# Substitutions in an antibody Fv modelled against Immunity protein 22

The target is Immunity protein 22 from Pseudomonadales.

Target sequence: MPHPRQETLNHPDALDCTVYRPDEQDPDAEEQDLGDAKVLITGAFETPLDWDAHQREDYFGEEDPTHFVTAHIECLAKPATKAFFMAESGDYVAVQASLDEVVMYYVYDHEETDHGRHYVLIRDDEEL

Starting Fv, numbered sequentially along each chain: VH: EVQLVESGPGLVQPSQSLSITCTVSGFPKTPYADHWVRQSPGKGLEWLGVIAYDDFKLYNAAFISRLSITKDNSKSQVFFKMNSLQPNDTAVYYCDRIEYGQPVSDYWGQGTLVTVSA VL: DVLMTQSPLSLPVSLGDQASISCRSSQTLVLSSNINVLEWYLQKPGQSPKLLIYKASKREYGVPDRFSGSGSGTDFTLKISRVEAEDLGVYYCFQGVDDHATFGGGTKLEIK

A model of the two together, with the target as the first chain:
């Protein structure tokens, strides 16, 4: 079986993106450019079956549930370098959706799976 | 505190295999990669290879035919095996864990000396 | 393969001096538009190596601000503004842009 990282990096539907991290200690600082990555959006986010209505409401908060998607994200840097990174909750992902369009996503949540780290992203409808 | 301890044979006869175990204290809380580096007596550092938390591997091309890096996550151990040792493989062997956060965290073992008889 | 050339091989100093160490790569270390994949390590006598600088200019946690890294592409410099006794040892640059990660040959910082 191909390694999950290589499956994402080589996937024909994977899109180019850049990941940015806010400075938690200085909100006035510019977001840190972590580097370039590939993102593979895998579909709409579906809540676990064992959640009750209160858990779902708490998770989505005031956000539109239809803006939540699942994805894989793999940076272009190799693990041999300190330029390697993993996207984390709180990061922004600038996705090159087409030649002329960048769509911003916010990393809301993530979990480790047998197929690598699985992210929940929120699409940001605001124009950049 | 994260600690790494290399455990190896000390003395190896020519043409034999070398096995070193790196045992890492604590349970990793972030994605990480484990590097192997050696240093011949009175010489500089030589990178040998890396295994990441998800089993992604890279090897130094000069060693790829005789080197294998593996791990056992349940025991927090990384295994280094190199075949066909010769006297010029005498060196201190280090394991080095990188935890990928911002900022990065870098942890080295104390190193283990491996001597290959002349 | 990427060759990493350090200079000088030995740098004798007096305590309090400014020191400057050069690292040149045979190929560019730019991975993305703003990221240079170059690291600096210090190995003090009798100790394991320790990371000082990554991404050419970012200090590892706990590294004093008298250490600064600079450079881009193929030419990189580590500067120490006022050398202290604890800074003595061998400095190595390191690259891992492709499958062939390599260290430089080392620069020994020592007392005159």
């Amino acid at each position: 079986m191909p390694h999950p990282r290589q499956e994402t990096l080589n996937h024909p539907d994977a899109l180019d993106c850049t990941v940015y991290r806010p400075d938690e200690q200085d909100p006035d600082a510019e977001e840190q450019d972590l580097g370039d990555a590939k993102v593979l959006i895998t579909g709409a986010f579906e809540t676990p079956l064992d959640w009750d209505a209160h858990q779902r409401e708490d998770y989505f908060g005031e956000e539109d549930p239809t803006h939540f998607v699942t994805a894989h994200i793999e940076c272009l840097a190799k693990p041999a370098t300190k330029a390697f990174f993993m996207a984390e909750s709180g990061d922004y992902v600038a996705v090159q959706a087409s030649l002329d369009e960048v769509v911003m996503y916010y990393v809301y949540d993530h979990e480790e799976t047998d197929h690598g780290r699985h992210y929940v992203l929120i699409r940001d409808d605001e124009e950049l | 505190e994260v600690q790494l301890v290399e455990s190896g044979p000390g003395l190896v006869q020519p043409s034999q295999s070398l096995s070193i175990t790196c045992t890492v204290s604590g349970f990793p809380k972030t994605p990480y990669a484990d590097h192997w580096v050696r240093q011949s007596p009175g010489k500089g550092l030589e990178w040998l290879g890396v295994i990441a938390y998800d089993d992604f591997k890279l090897y130094n091309a000069a060693f790829i035919s005789r080197l294998s890096i593996t791990k056992d996550n349940s025991k927090s151990q990384v295994f280094f095996k190199m075949n066909s040792l010769q006297p010029n493989d005498t060196a201190v062997y280090y394991c080095d864990r990188i935890e990928y956060g911002q900022p990065v965290s870098d942890y080295w073992g104390q190193g283990t000396l491996v001597t290959v008889s002349a | 393969d990427v060759l990493m050339t350090q200079s000088p091989l030995s740098l004798p100093v007096s305590l309090g001096d400014q020191a400057s160490i050069s690292c040149r790569s045979s190929q560019t270390l730019v991975l993305s538009s703003n990221i240079n994949v170059l690291e600096w390590y210090l190995q003090k006598p009798g100790q394991s190596p320790k990371l000082l600088i990554y991404k050419a200019s970012k200090r590892e946690y706990g590294v004093p601000d008298r250490f600064s890294g600079s450079g881009s592409g193929t030419d990189f410099t580590l500067k120490i503004s006022r050398v202290e006794a604890e800074d003595l040892g061998v400095y190595y640059c390191f690259q891992g842009v492709d499958d062939h990660a390599t260290f430089g040959g080392g620069t020994k910082l020592e007392i005159k």

All structures and binding changes here are computed predictions, not measurements.

## Step 1: Light-chain Ser32Thr

Light-chain Ser32, in CDR-L1, only grazes target Asp36. The predicted effect of Ser32Thr on binding is neutral. Threonine makes no lasting contact, so there is probably little at stake in this arrangement of the loop. The starting Fv remains the working design.

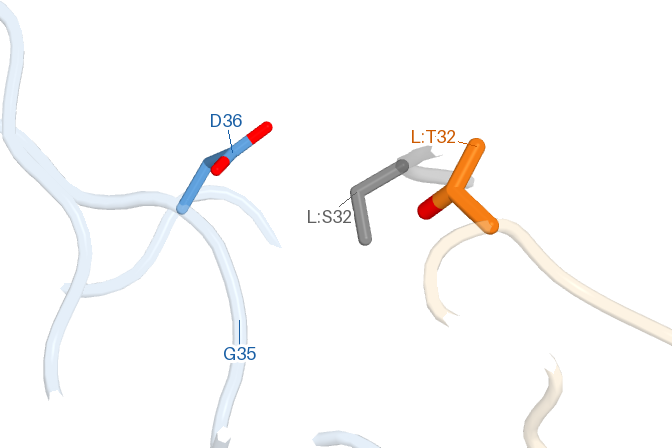
Light-chain Ser32Thr near target Gly35 and Asp36, with the old side chain gray, the new one orange and target residues blue. Here and below, any dashes link polar atoms that lie close in one sampled model; only those that persist from model to model count as bonds in the text.

## Step 2: Heavy-chain Leu58Pro

Heavy-chain Leu58, in CDR-H2, rests against target Lys78. With Leu58Pro, the modelled binder holds the target about as firmly. Proline loses that contact, but gains elsewhere, including a hydrogen bond from heavy-chain His35 to the target Ala80 backbone, may compensate. Leucine stays.

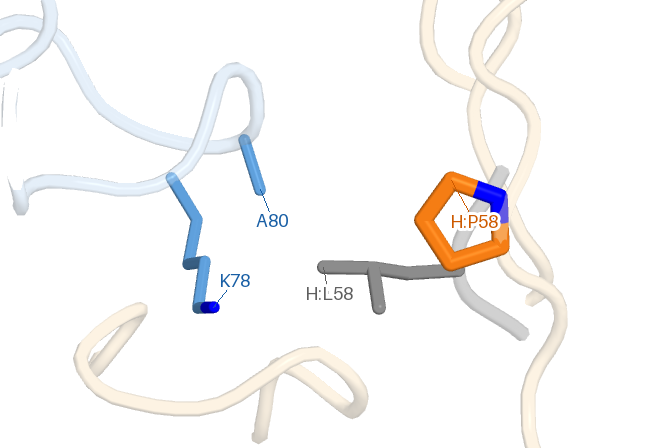
Heavy-chain Leu58Pro with target Lys78 and Ala80.

## Step 3: Heavy-chain Phe56Asp and light-chain Val37Ile

Heavy-chain Phe56, in CDR-H2, lies against target His3 and Pro79 and makes a backbone hydrogen bond to His3. Light-chain Val37, in CDR-L1, touches target Thr81 and Ala83. When both substitutions enter the binder, predicted affinity rises.

Asp56 sits at the fringe of target Lys78 and Ala80, while Ile37 meets target Lys82 and Ala83. Heavy-chain Tyr100 gains a hydrogen bond to the target Thr81 backbone. A negative charge near lysine could help, as could isoleucine's extra carbon, but their contributions cannot be separated here. Both join the working design.

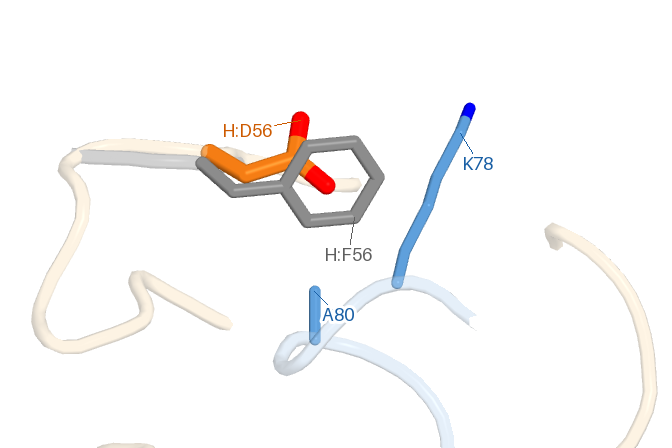
Heavy-chain Phe56Asp with target Lys78 and Ala80, the old binder overlaid on the new pose.

## Step 4: Light-chain Glu39Gln

Light-chain Glu39, in CDR-L1, forms a salt bridge with target Lys82. The computed effect of Glu39Gln on binding is strongly negative. Glutamine still lies against the lysine, but the salt bridge is gone. Because the two side chains are nearly the same shape, the lost charge is the likely cause. Glutamate is retained.

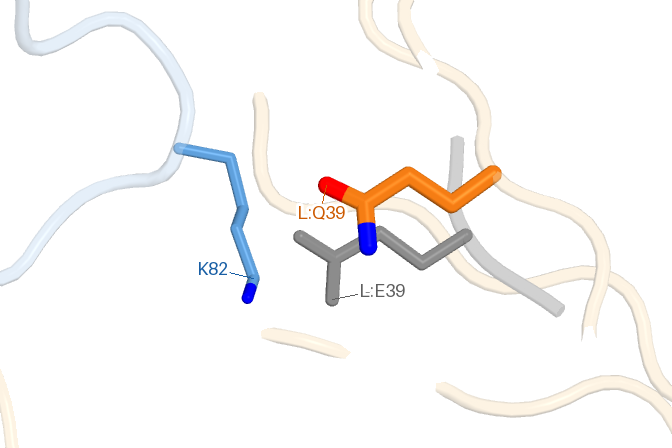
Light-chain Glu39Gln with target Lys82.

## Step 5: Light-chain Val97Gln

Light-chain Val97, in CDR-L3, brushes target Thr81. With Val97Gln, the binder is predicted to hold the target about as firmly. Glutamine skims target Thr81, Lys82 and Ala83, apparently too lightly to matter, and is not adopted.

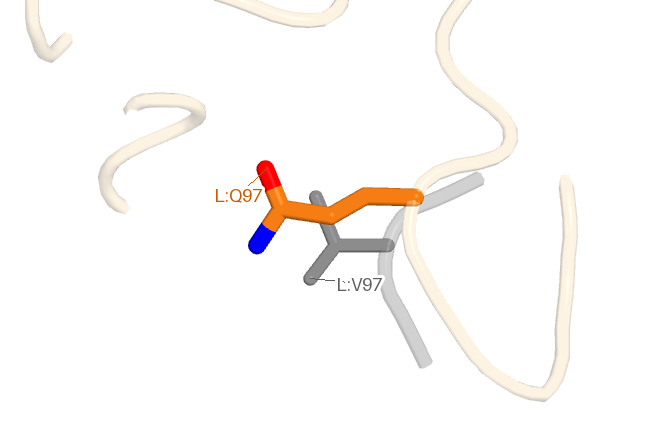
Light-chain Val97Gln, with no target residue near enough to draw.

## Step 6: Heavy-chain Thr30Ser

Heavy-chain Thr30, in CDR-H1, makes glancing contact with target Met86 and Arg117. With Thr30Ser in place, modelled affinity falls. Serine has no stable contact, and light-chain Ile35 loses its packing against target Asp33. Threonine's methyl group may help shape the loop, though the contacts offer no clear explanation. Threonine stays.

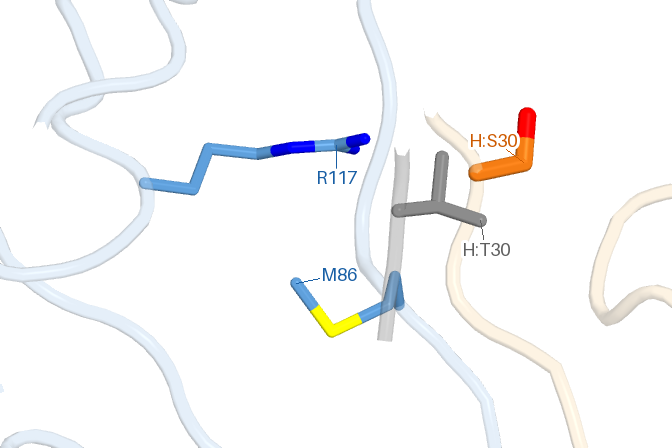
Heavy-chain Thr30Ser with target Met86 and Arg117.

## Step 7: Heavy-chain Leu58Arg

In the working design, heavy-chain Leu58 now rests on target Ala80. The predicted effect of Leu58Arg on binding is neutral. Arginine brings a positive charge close to target Lys78 without evident cost, perhaps because both flexible side chains can turn toward solvent. As with proline, the position seems tolerant. Leucine is kept.

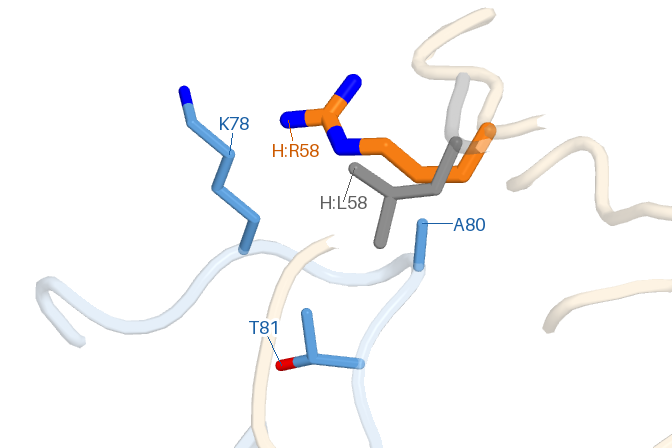
Heavy-chain Leu58Arg with target Lys78, Ala80 and Thr81.

## Step 8: Light-chain Ile35Tyr

Light-chain Ile35, in CDR-L1, lies along target strand residues Gln32, Asp33 and Leu34. With Ile35Tyr, the modelled grip on the target is about the same. Tyrosine keeps the Gln32 and Leu34 contacts, and light-chain Asn34 gains a backbone hydrogen bond to target Gln32, possibly offsetting the lost Asp33 contact. The working design is unchanged.

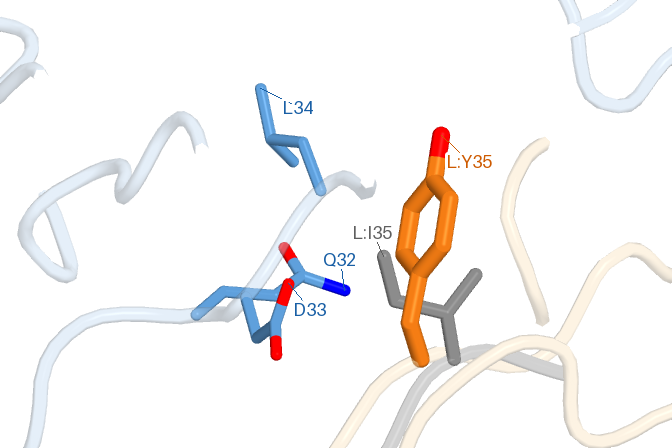
Light-chain Ile35Tyr with target Gln32, Asp33 and Leu34.

## Step 9: Light-chain Leu31Tyr

Light-chain Leu31, in CDR-L1, touches target Ala83. On introducing Leu31Tyr, computed affinity rises. The ring spans target Ala77 and Ala83, whose small side chains leave room for it. Light-chain Ser33 gains a hydrogen bond to target Asp33, and light-chain Asn34 gains one to that residue's backbone. Tyrosine may therefore both add packing and settle its loop against the strand. It is carried forward.

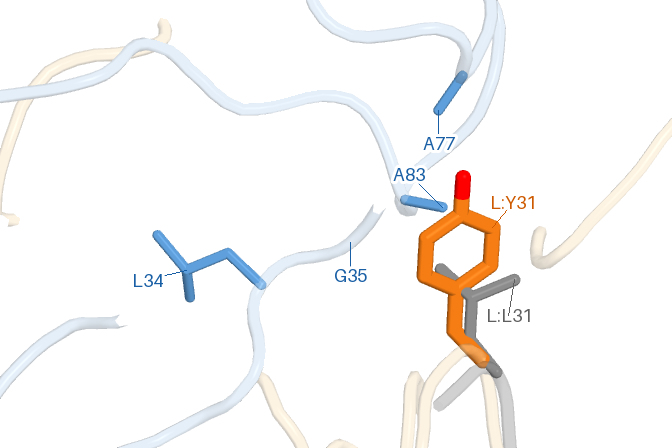
Light-chain Leu31Tyr with target Leu34, Gly35, Ala77 and Ala83.

## Step 10: Heavy-chain Pro31Phe

Heavy-chain Pro31, in CDR-H1, sits against target Phe84 and Met86. The modelled effect of Pro31Phe on binding is neutral. Phenylalanine keeps Met86 and reaches target Glu112 and Gly116, but leaves Phe84. Heavy-chain Tyr100 also loses its bond to the target Thr81 backbone. Gains and losses seem to cancel, and proline stays.

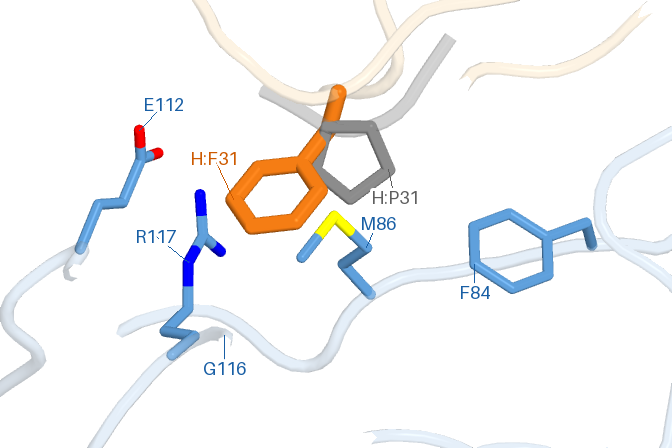
Heavy-chain Pro31Phe with target Phe84, Met86, Glu112 and Gly116.

## Step 11: Light-chain Ser32Thr

Light-chain Ser32 now lies against target Asp33 and hydrogen-bonds to its backbone. With Ser32Thr, the binder is predicted to hold the target more firmly. Threonine keeps both interactions. Elsewhere, heavy-chain Asp56 settles against target Lys78 and Ala80, while light-chain Tyr31 leaves target Ala77, light-chain Ser33 loses its hydrogen bond and light-chain Asp99 loses a salt bridge to target Lys78.

These mixed changes do not readily explain the gain. Threonine's branched side chain may steady a contact that was absent in step 1, where the same substitution was neutral. Thr32 enters the working design.

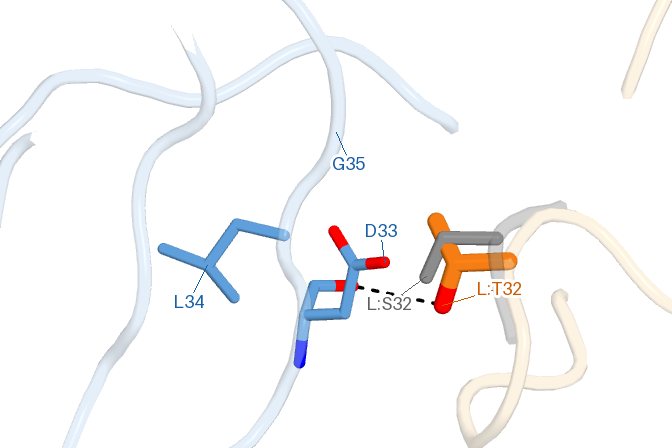
Light-chain Ser32Thr with target Asp33, Leu34 and Gly35.

## Step 12: Heavy-chain Pro103Arg

Heavy-chain Pro103, in CDR-H3, has no persistent contact with the target. When Pro103Arg is introduced, predicted affinity holds. Arginine forms a salt bridge with target Glu24, but heavy-chain Tyr100 loses its hydrogen bond to the target Pro79 backbone. One interaction may simply replace the other, and proline is retained.

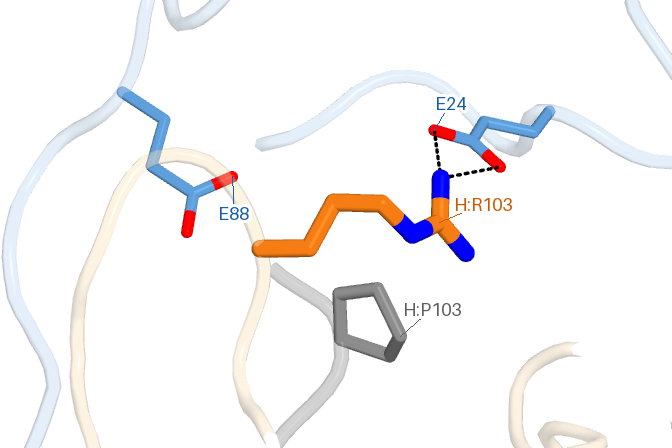
Heavy-chain Pro103Arg with target Glu24 and Glu88.

## Step 13: Heavy-chain Asp56Leu

Heavy-chain Asp56 rests against target Lys78 and Ala80. The computed effect of Asp56Leu on binding is negative. Leucine touches the same residues, and light-chain Asp99 even regains its salt bridge with target Lys78. The loss suggests that an acidic side chain suits this spot beside the lysine better than a hydrophobic one, consistent with step 3. Aspartate stays.

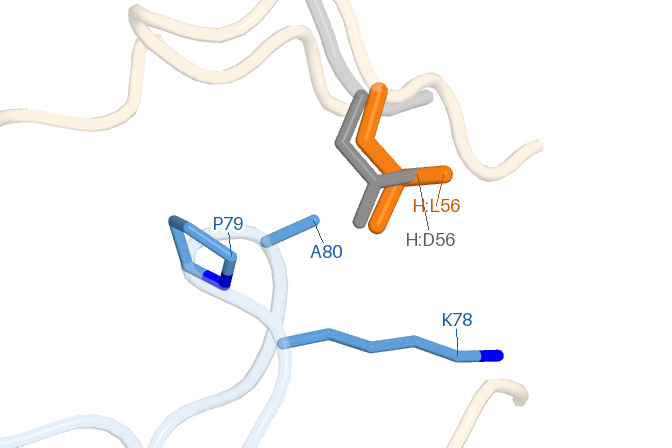
Heavy-chain Asp56Leu with target Lys78, Pro79 and Ala80.

## Step 14: Heavy-chain His35Trp and Ala52Phe

Heavy-chain His35, in CDR-H1, lightly touches target Ala80 and Lys82, while heavy-chain Ala52, in CDR-H2, fits against target Pro79 and Ala80. With His35Trp and Ala52Phe, the modelled binder holds the target far less firmly.

Trp35 meets Ala80 and Phe52 meets Pro79, but the binder shifts on the target. Heavy-chain Asp54 loses its salt bridge with target Arg5, and heavy-chain Tyr53 loses contact with target Pro79. The added bulk probably crowds this loop, although neither ring can be blamed individually. Both substitutions are discarded.

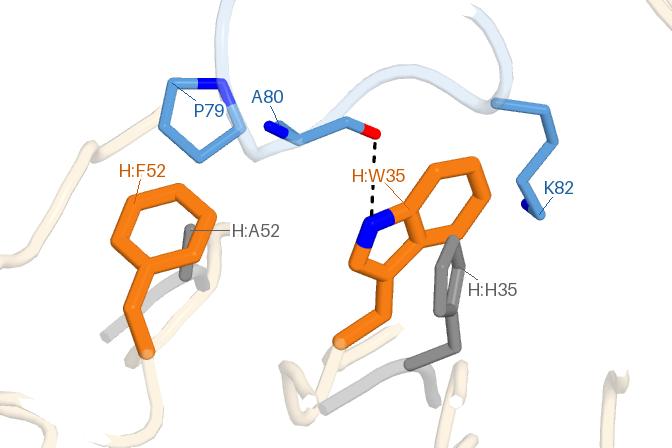
Heavy-chain His35Trp and Ala52Phe with target Pro79, Ala80 and Lys82.

## Step 15: Heavy-chain Tyr53Pro and light-chain Glu39Tyr

Heavy-chain Tyr53, in CDR-H2, lies against target His3 and Pro79, and light-chain Glu39 pairs with target Lys82. With Tyr53Pro and Glu39Tyr installed, predicted affinity falls sharply. The complex cannot be modelled reliably, so the new contacts are unknown. Losing glutamate's charge is a plausible cause, given step 4, but proline also removes an aromatic ring and constrains the backbone. Neither is kept.

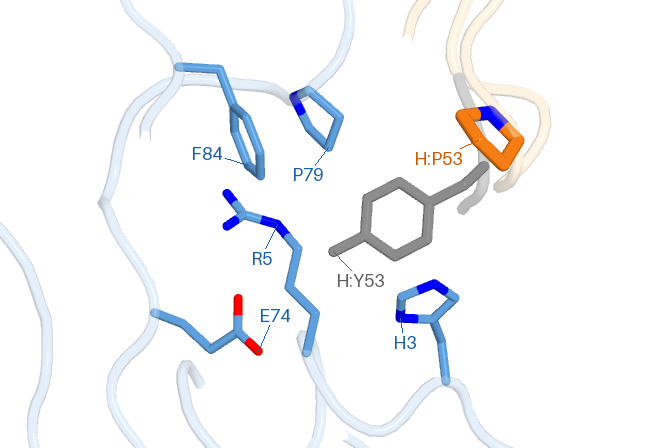
Heavy-chain Tyr53Pro with target His3, Arg5, Glu74, Pro79 and Phe84.

## Step 16: Light-chain Val97Ala

Light-chain Val97 now grazes target Thr81 and Ala83. The predicted effect of Val97Ala on binding is neutral. Alanine skims these residues and target Lys82. Since shrinking the side chain matters as little as lengthening it, the position appears peripheral. Valine remains.

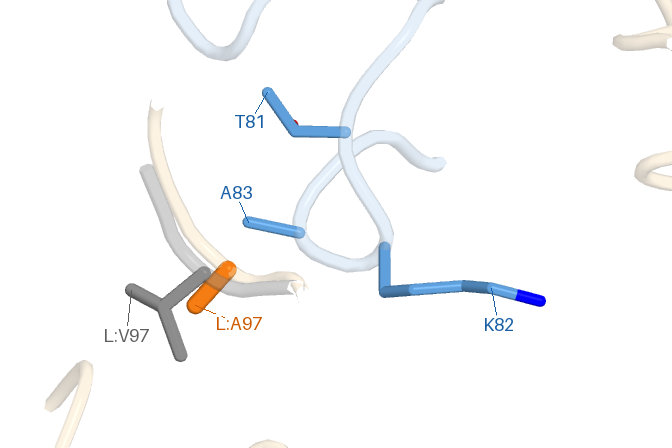
Light-chain Val97Ala with target Thr81, Lys82 and Ala83.

## Step 17: Heavy-chain Pro31Val

Heavy-chain Pro31 still contacts target Phe84 and Met86. With Pro31Val, the binder is expected to hold the target about as firmly. Valine keeps both contacts, although heavy-chain Gln102 loses touch with target Glu88. This hydrophobic patch seems to accept proline, valine and phenylalanine about equally. Proline is kept.

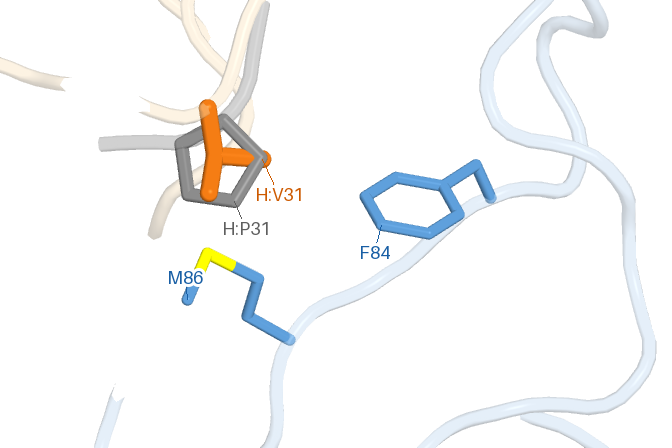
Heavy-chain Pro31Val with target Phe84 and Met86.

## The final design

The best design is the one from step 11, carrying heavy-chain Phe56Asp and light-chain Leu31Tyr, Ser32Thr and Val37Ile. It is predicted to bind far better than the starting Fv, and its interface is modelled with confidence.

Final sequence: VH: EVQLVESGPGLVQPSQSLSITCTVSGFPKTPYADHWVRQSPGKGLEWLGVIAYDDDKLYNAAFISRLSITKDNSKSQVFFKMNSLQPNDTAVYYCDRIEYGQPVSDYWGQGTLVTVSA VL: DVLMTQSPLSLPVSLGDQASISCRSSQTLVYTSNINILEWYLQKPGQSPKLLIYKASKREYGVPDRFSGSGSGTDFTLKISRVEAEDLGVYYCFQGVDDHATFGGGTKLEIK

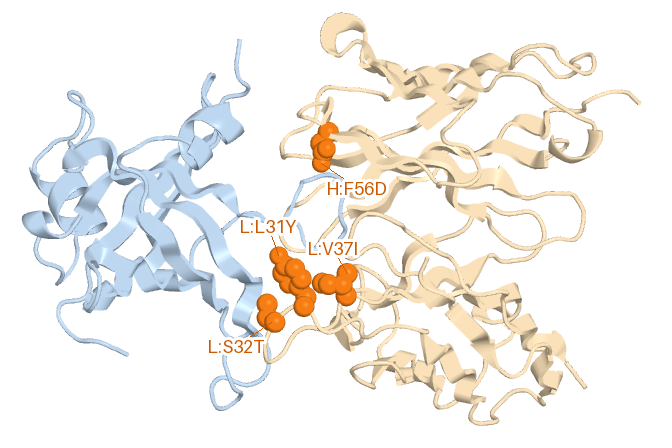
The final complex, with the target pale blue, the binder pale orange and side chains that differ from the start as orange spheres.

## What this target asks of a binder

The predicted interface centres on the target loop from Lys78 to Met86. Above all, the predictions favor a negative charge at light-chain 39 to pair with target Lys82, which light-chain Ile37 and Phe94 also flank. They prefer aspartate to leucine at heavy-chain 56, beside target Lys78. Heavy-chain Tyr100 hydrogen-bonds to the loop's backbone and Asp54 pairs with target Arg5, though neither was varied.

On the light chain, the predictions favor tyrosine at 31 against target Ala83 and, in that setting, threonine at 32 against the strand at target Asp33. Heavy-chain 31 accepts each nonpolar residue tried, while heavy-chain 58 and light-chain 97 appear tolerant.

The predictions argue against neutralizing light-chain Glu39, trimming heavy-chain Thr30 to serine, or placing large rings at heavy-chain 35 and 52 together. They favor new contacts that leave the fit around the central target loop intact.